Client: The target is the cytochrome c oxidase assembly factor 1-like protein from Aspidochirotida: MLTLYIHCRADMPLPLKTLRSIAVITGFATLGGATFFYKKIQDNLISGTYYSTSLMLLKEHEYAKELLGHPIKTKFIDLGDQFNVIDGEKGVAQLAIPLRGKKQNGTLYTWSTRTEPGADWTVEKVELQLKGSPRVETVYRKERTQVNAEQGDSR

The starting minibinder is: DEEEEFYVSPFEAALFILRKILRLFKKNPDPENRGLLREFKSFARFIASPISPFVDTEDFEEELDSA

A model of the two together, with the target as the first chain:
């Protein structure tokens, strides 16, 4: 159609400036929206008690605090990390929480479960892996029921 | 160096960014993100609808509907 050309001729300097302004506004709106949704995805991942409880357990673990150094800060979750699984329907939450400590960086791995949608999350295990080390330090493990009692039953 | 072939890029770039975010939702198919995904779809349509005269949005809108 010749409508665009005729429009440009009729309204001259404004149509070209207007088109550029629309493009700039669209760009900023899209980038702003993208940043907003990226942040909201992060906020949703970290909003569960599996996250806050795991960090509390880390902060109560004296040896882990010595390894990382105080203060310990969290970084954004790596959304591409295949370890990260939050399935509220199945009651499974696994999260790799990047950490920045005063002395060194690491990743906190947490495993949590819940019995049904809407129930409280129970943290099953929390492990710390320092950056560049294949070794993991167990920060917390929920005790399994009475294995020691069963083992010792020679009577 | 005509004006038509170089000024598709900003609207194409917007669509590209929206598609990248949609792919993040699809990679993490967490049911608890459904509310946020719905909000993103609304925002994506808000951006895509006005730019549809300047860029082909048909494939993106189909992908959006299927997510």

Consultant: Every structure and outcome here is a model's prediction, and real binding may differ.

Client: What does I21W+F40M do? Binder I21 grazes target A34 and F37, and binder F40 rests against F37.

Consultant: It is predicted to diminish binding sharply, and the model cannot place the binder reliably. Crowding by tryptophan or loss of the ring at position 40 could be responsible. The starting design remains the running best.

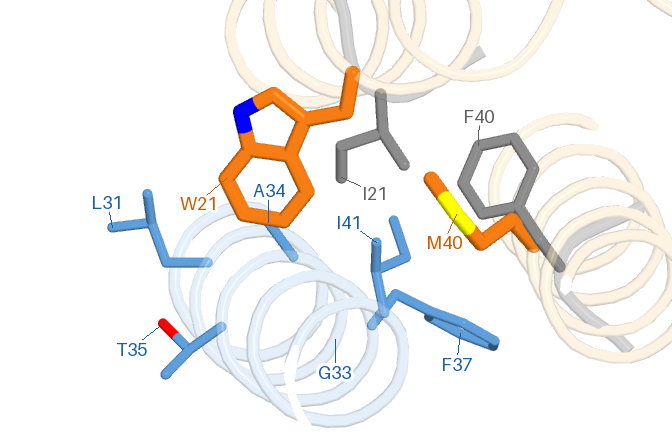
I21W+F40M overlaid on the earlier pose near target A34 and F37, with old side chains gray, new ones orange and target residues blue. These views use one predicted model apiece and draw its polar contacts as dashes; the description keeps to bonds found in a majority of the models.

Client: And F43N? Binder F43 lies against target G33 and F37.

Consultant: That variant is far inferior by the score, with no trustworthy pose. Glycine leaves an open patch on a helix, which a large ring probably covers better than a small, polar asparagine.

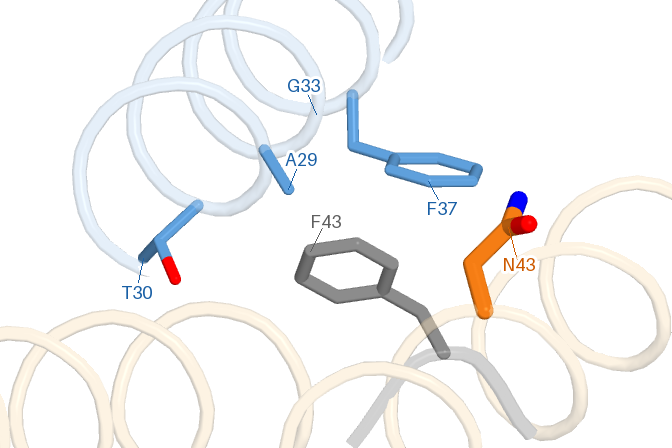
F43N with target A29, T30, G33 and F37.

Client: What about F25W, where the binder's phenylalanine touches target I41?

Consultant: Predicted binding falls steeply, and the binder's placement becomes uncertain. Tryptophan is also aromatic, so its extra bulk may be the problem.

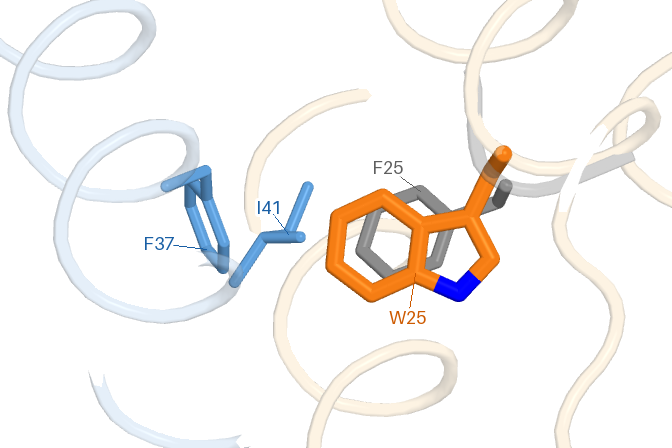
F25W overlaid on the earlier pose beside target F37 and I41.

Client: How does F40H fare, at the binder's contact with target F37?

Consultant: It is far inferior by the score, with no dependable pose. Histidine keeps a ring but is smaller and more polar, which likely suits this hydrophobic contact poorly.

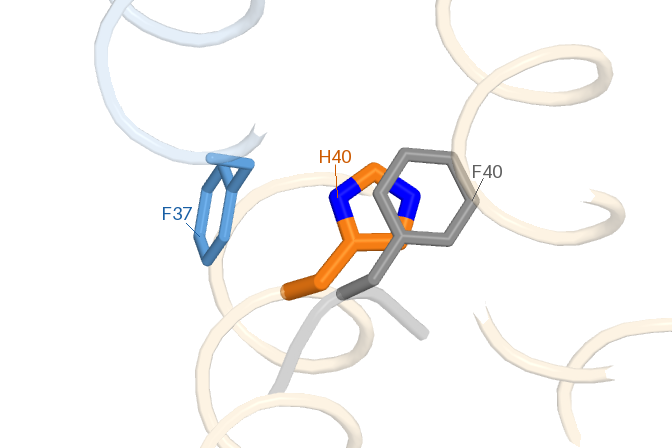
F40H beside target F37.

Client: Binder E32 has no lasting contact with the target. What happens with E32K?

Consultant: It is predicted to boost binding and becomes the running best. K32 hydrogen-bonds to target S47, perhaps because lysine reaches farther than glutamate. Elsewhere, binder F11, I47 and F54 pick up target L19, A29 and L14, respectively.

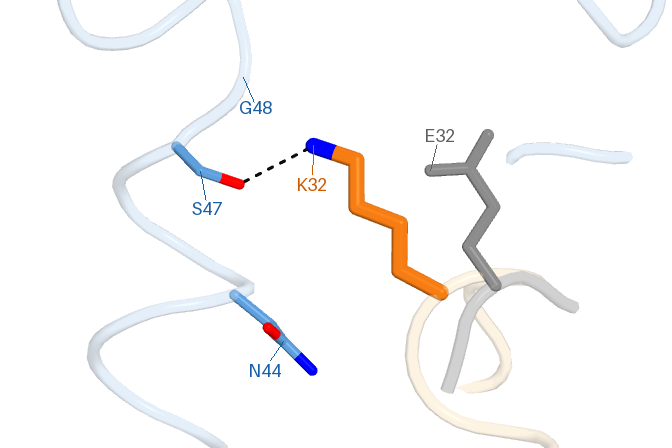
E32K near target N44 and S47, with the old binder overlaid on the new pose.

Client: And A14H? The binder's alanine sits against target T30.

Consultant: This variant is superior by the score and is carried forward. H14 nestles against target T26 and G27, hydrogen-bonding to T26 and the backbones of A23 and G27. Those small residues seem to leave room for a polar ring, outweighing the contacts that binder P10 and F11 lose with A23 and T26.

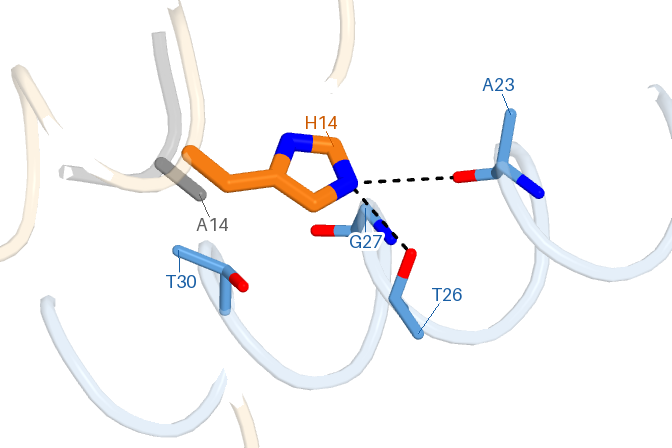
A14H among target A23, T26, G27 and T30.

Client: What of Y7E? Binder Y7 leans on target L16 and L19.

Consultant: Predicted binding is essentially unchanged, so the running best stands. Glutamate makes no persistent contact, suggesting that the tyrosine's packing contributes little.

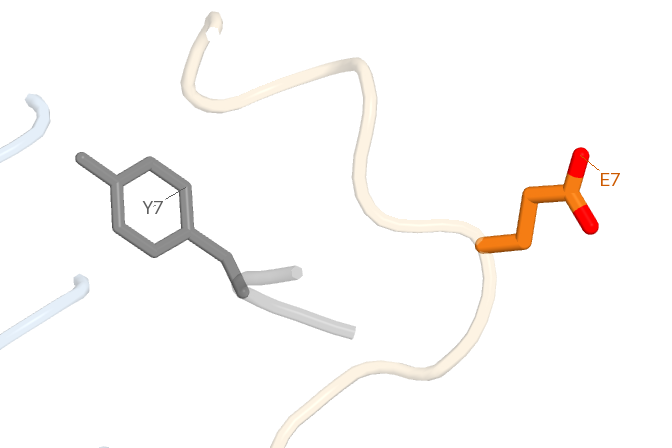
Y7E with the old binder overlaid on the new pose and no target residue near enough to draw.

Client: Binder L36 touches target F37, K40 and I41. What does L36R do?

Consultant: It is predicted to diminish binding and is set aside. Arginine keeps only K40, bringing positive charges together, and binder K32 loses a hydrogen bond to the target's N44 backbone. Repulsion and lost hydrophobic packing probably both count.

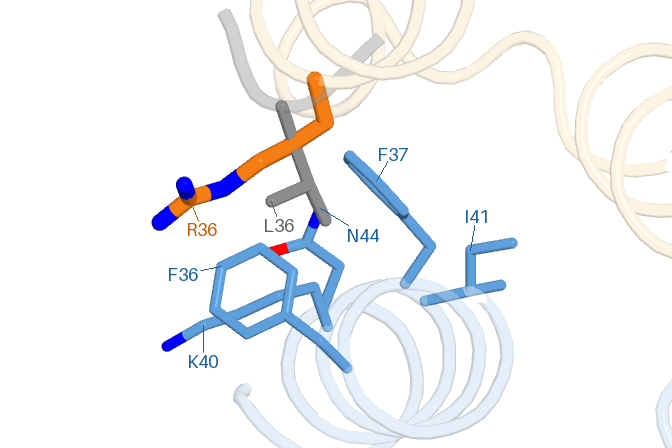
L36R near target F37, K40 and I41.

Client: And N33L, given that binder N33 hydrogen-bonds to target N44?

Consultant: The variant is inferior by the score, so it is dropped. Leucine touches N44, and binder D30 takes up a hydrogen bond to it. However, binder K32 loses its bond to the N44 backbone and binder N28 leaves target I41, so the exchange appears unfavorable here.

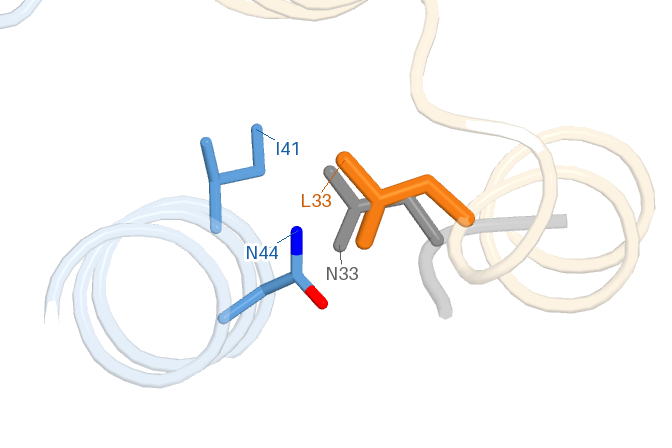
N33L beside target I41 and N44.

Client: What about E4F, where the binder's glutamate has no regular partner?

Consultant: It comes out about level and is not kept. F4 reaches target L19, and binder Y7 and V8 gain contacts nearby, but binder H14 loses its bonds to the target backbone. Gains and losses may cancel.

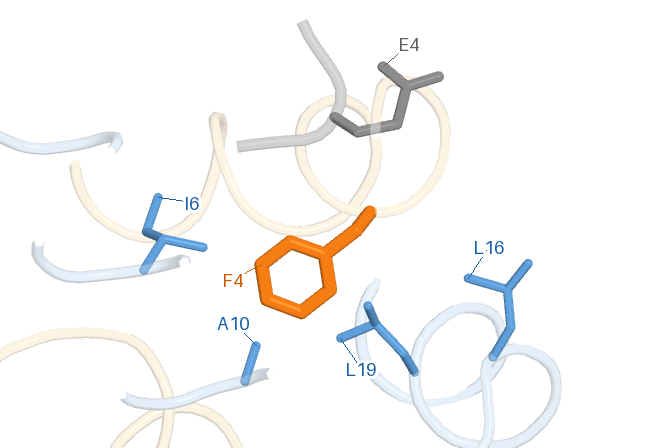
E4F near target L16 and L19.

Client: How about K32Y+E39L? Binder K32 hydrogen-bonds to target N44 and S47, and binder E39 lies against target F37.

Consultant: The pair is predicted to diminish binding greatly. Y32 only brushes N44, while L39 still meets F37, and binder L24 shifts from target Y38 to I41. The lost hydrogen bonds are a plausible cause, though neither substitution is tested alone.

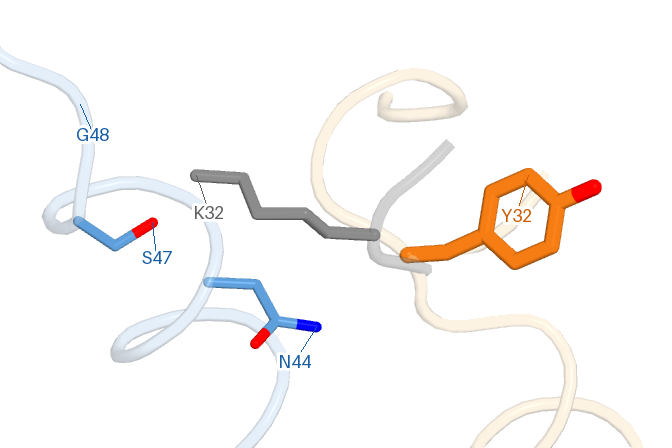
K32Y near target N44, S47 and G48.

Client: And F40L, replacing the binder ring that meets target F37?

Consultant: By the score it is far inferior. Leucine still touches F37, although binder K32 loses its bond to the target's N44 backbone. Taken with F40H, this suggests the position needs phenylalanine's combination of size, flatness and nonpolarity.

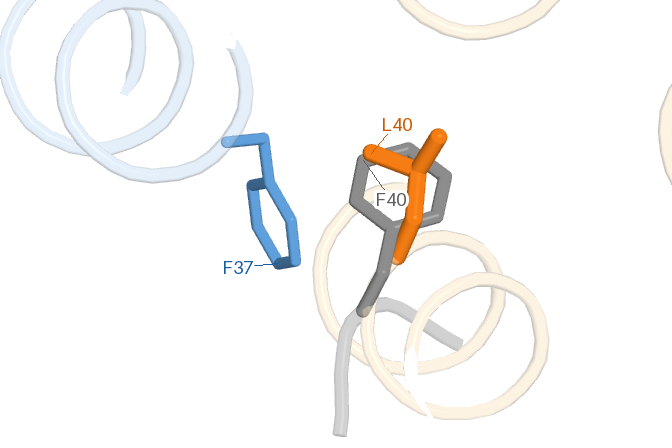
F40L next to target F37.

Client: Binder P50 contacts target T26. What does P50Y change?

Consultant: Predicted binding hardly moves, and the running best stays. Tyrosine only skims T26, so its larger surface apparently goes unused.

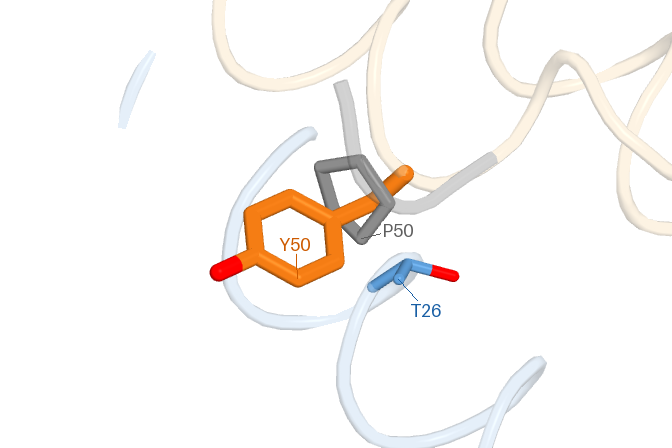
P50Y beside target T26.

Client: What about E2F+Y7M? Binder E2 has no stable contact, and binder Y7 touches target L16 and L19.

Consultant: The variant roughly ties the running best and is not adopted. F2 finds no partner, while M7 lies against target L19 and R20. As with Y7E, this end of the binder seems tolerant.

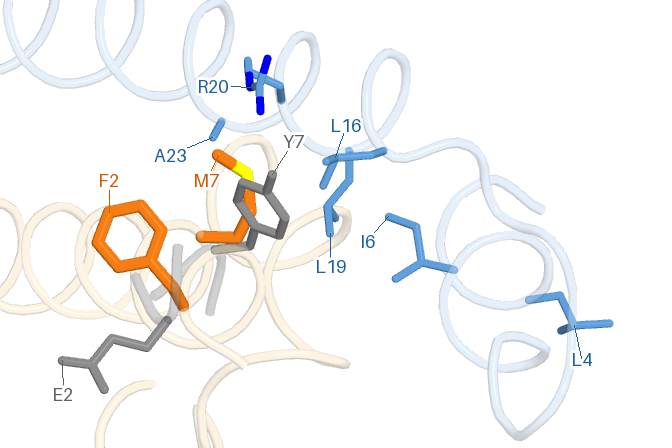
E2F+Y7M near target L16, L19 and R20.

Client: And I47N, where the binder's isoleucine rests on target A29?

Consultant: That is predicted to diminish binding. Asparagine makes only glancing contact with target T26, A29 and T30, and binder H14 and K32 lose bonds to the target backbone. A nonpolar side chain here probably helps seat the binder.

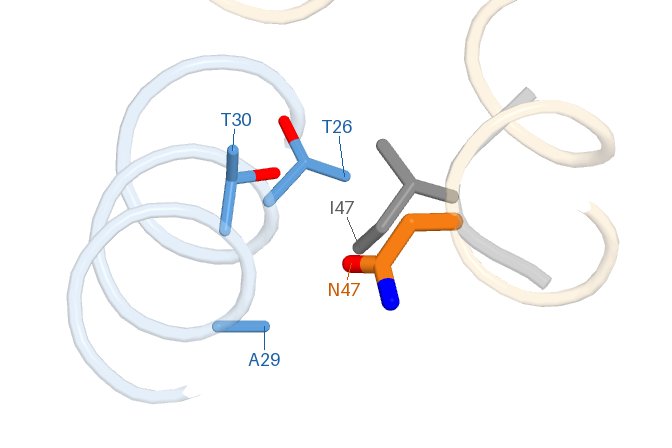
I47N near target T26, A29 and T30.

Client: Binder N28 sits in a loop and touches target I41. What does N28F do?

Consultant: It is predicted to boost binding and takes over as the running best. The ring settles among target L45, L79, N84 and I86, and binder K27 gains hydrogen bonds to the backbones of target L79 and D81. Phenylalanine likely fills a largely hydrophobic pocket that asparagine leaves empty.

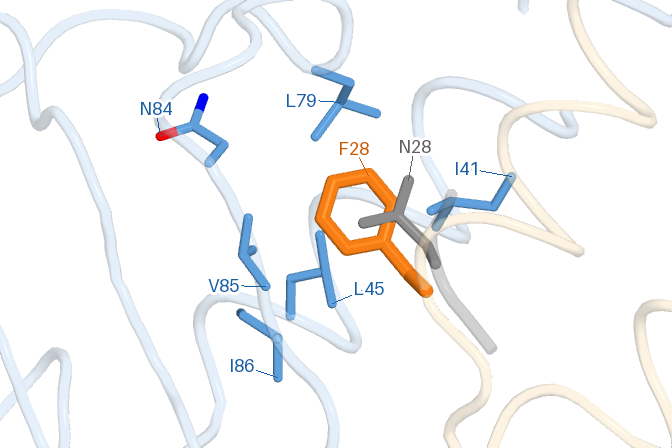
N28F among target L45, L79, N84 and I86.

Client: What about F28Y+N33L? Binder F28 occupies that pocket, and binder N33 hydrogen-bonds to target N44.

Consultant: Together they are superior by the score, giving a new running best. Y28 keeps the pocket contacts, adds target I41, and hydrogen-bonds to N84 and the L79 backbone. L33 rests against target N44, which binder D30 now hydrogen-bonds to. Since N33L alone fares worse in an earlier background, the tyrosine hydroxyl is a tempting explanation, but no variant isolates it.

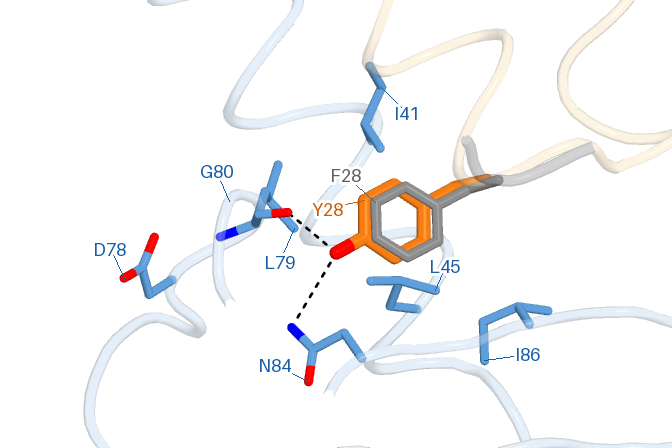
F28Y among target I41, L45, L79, N84 and I86.

Client: And E3W? Binder E3 makes no consistent contact.

Consultant: Predicted binding stays about the same, so it is not retained. Tryptophan finds no steady partner either, which probably explains the indifference, although binder P50 picks up target T26.

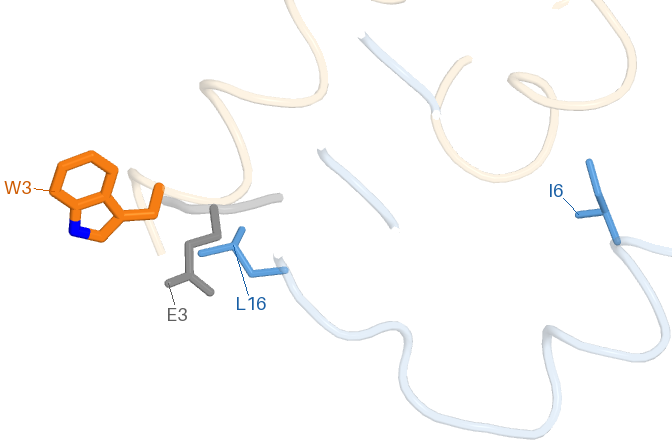
E3W with target I6 and L16.

Client: Which design is best overall?

Consultant: The one carrying A14H+N28Y+E32K+N33L. It is far superior to the start by the score, with a confidently predicted interface: DEEEEFYVSPFEAHLFILRKILRLFKKYPDPKLRGLLREFKSFARFIASPISPFVDTEDFEEELDSA

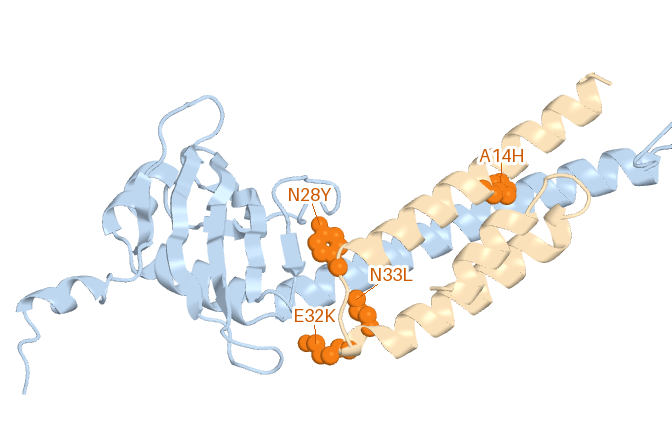
The final complex, with the target pale blue, the binder pale orange and side chains that differ from the start as orange spheres.

Client: What does this target want from a binder?

Consultant: The predictions favor hydrophobic coverage of the target helix around A29, G33, F37 and I41, using phenylalanines at binder positions 25, 40 and 43, leucine at 36 and isoleucine at 47. They favor histidine at 14, hydrogen-bonding around target T26 and G27, and an aromatic ring at 28 in the pocket by target L45, L79, N84 and I86. Tyrosine does best there, paired with leucine at 33. Lysine is preferred over glutamate at 32, although its hydrogen bonds are not evident in the final model.

They disfavor smaller or polar replacements at binder positions 40, 43 and 47, extra bulk at 25, and positive charge facing target K40. The substitutions tried at binder positions 2, 3, 4, 7 and 50 make little predicted difference, so large hydrophobic side chains seem to pay only where the target offers them a place to sit.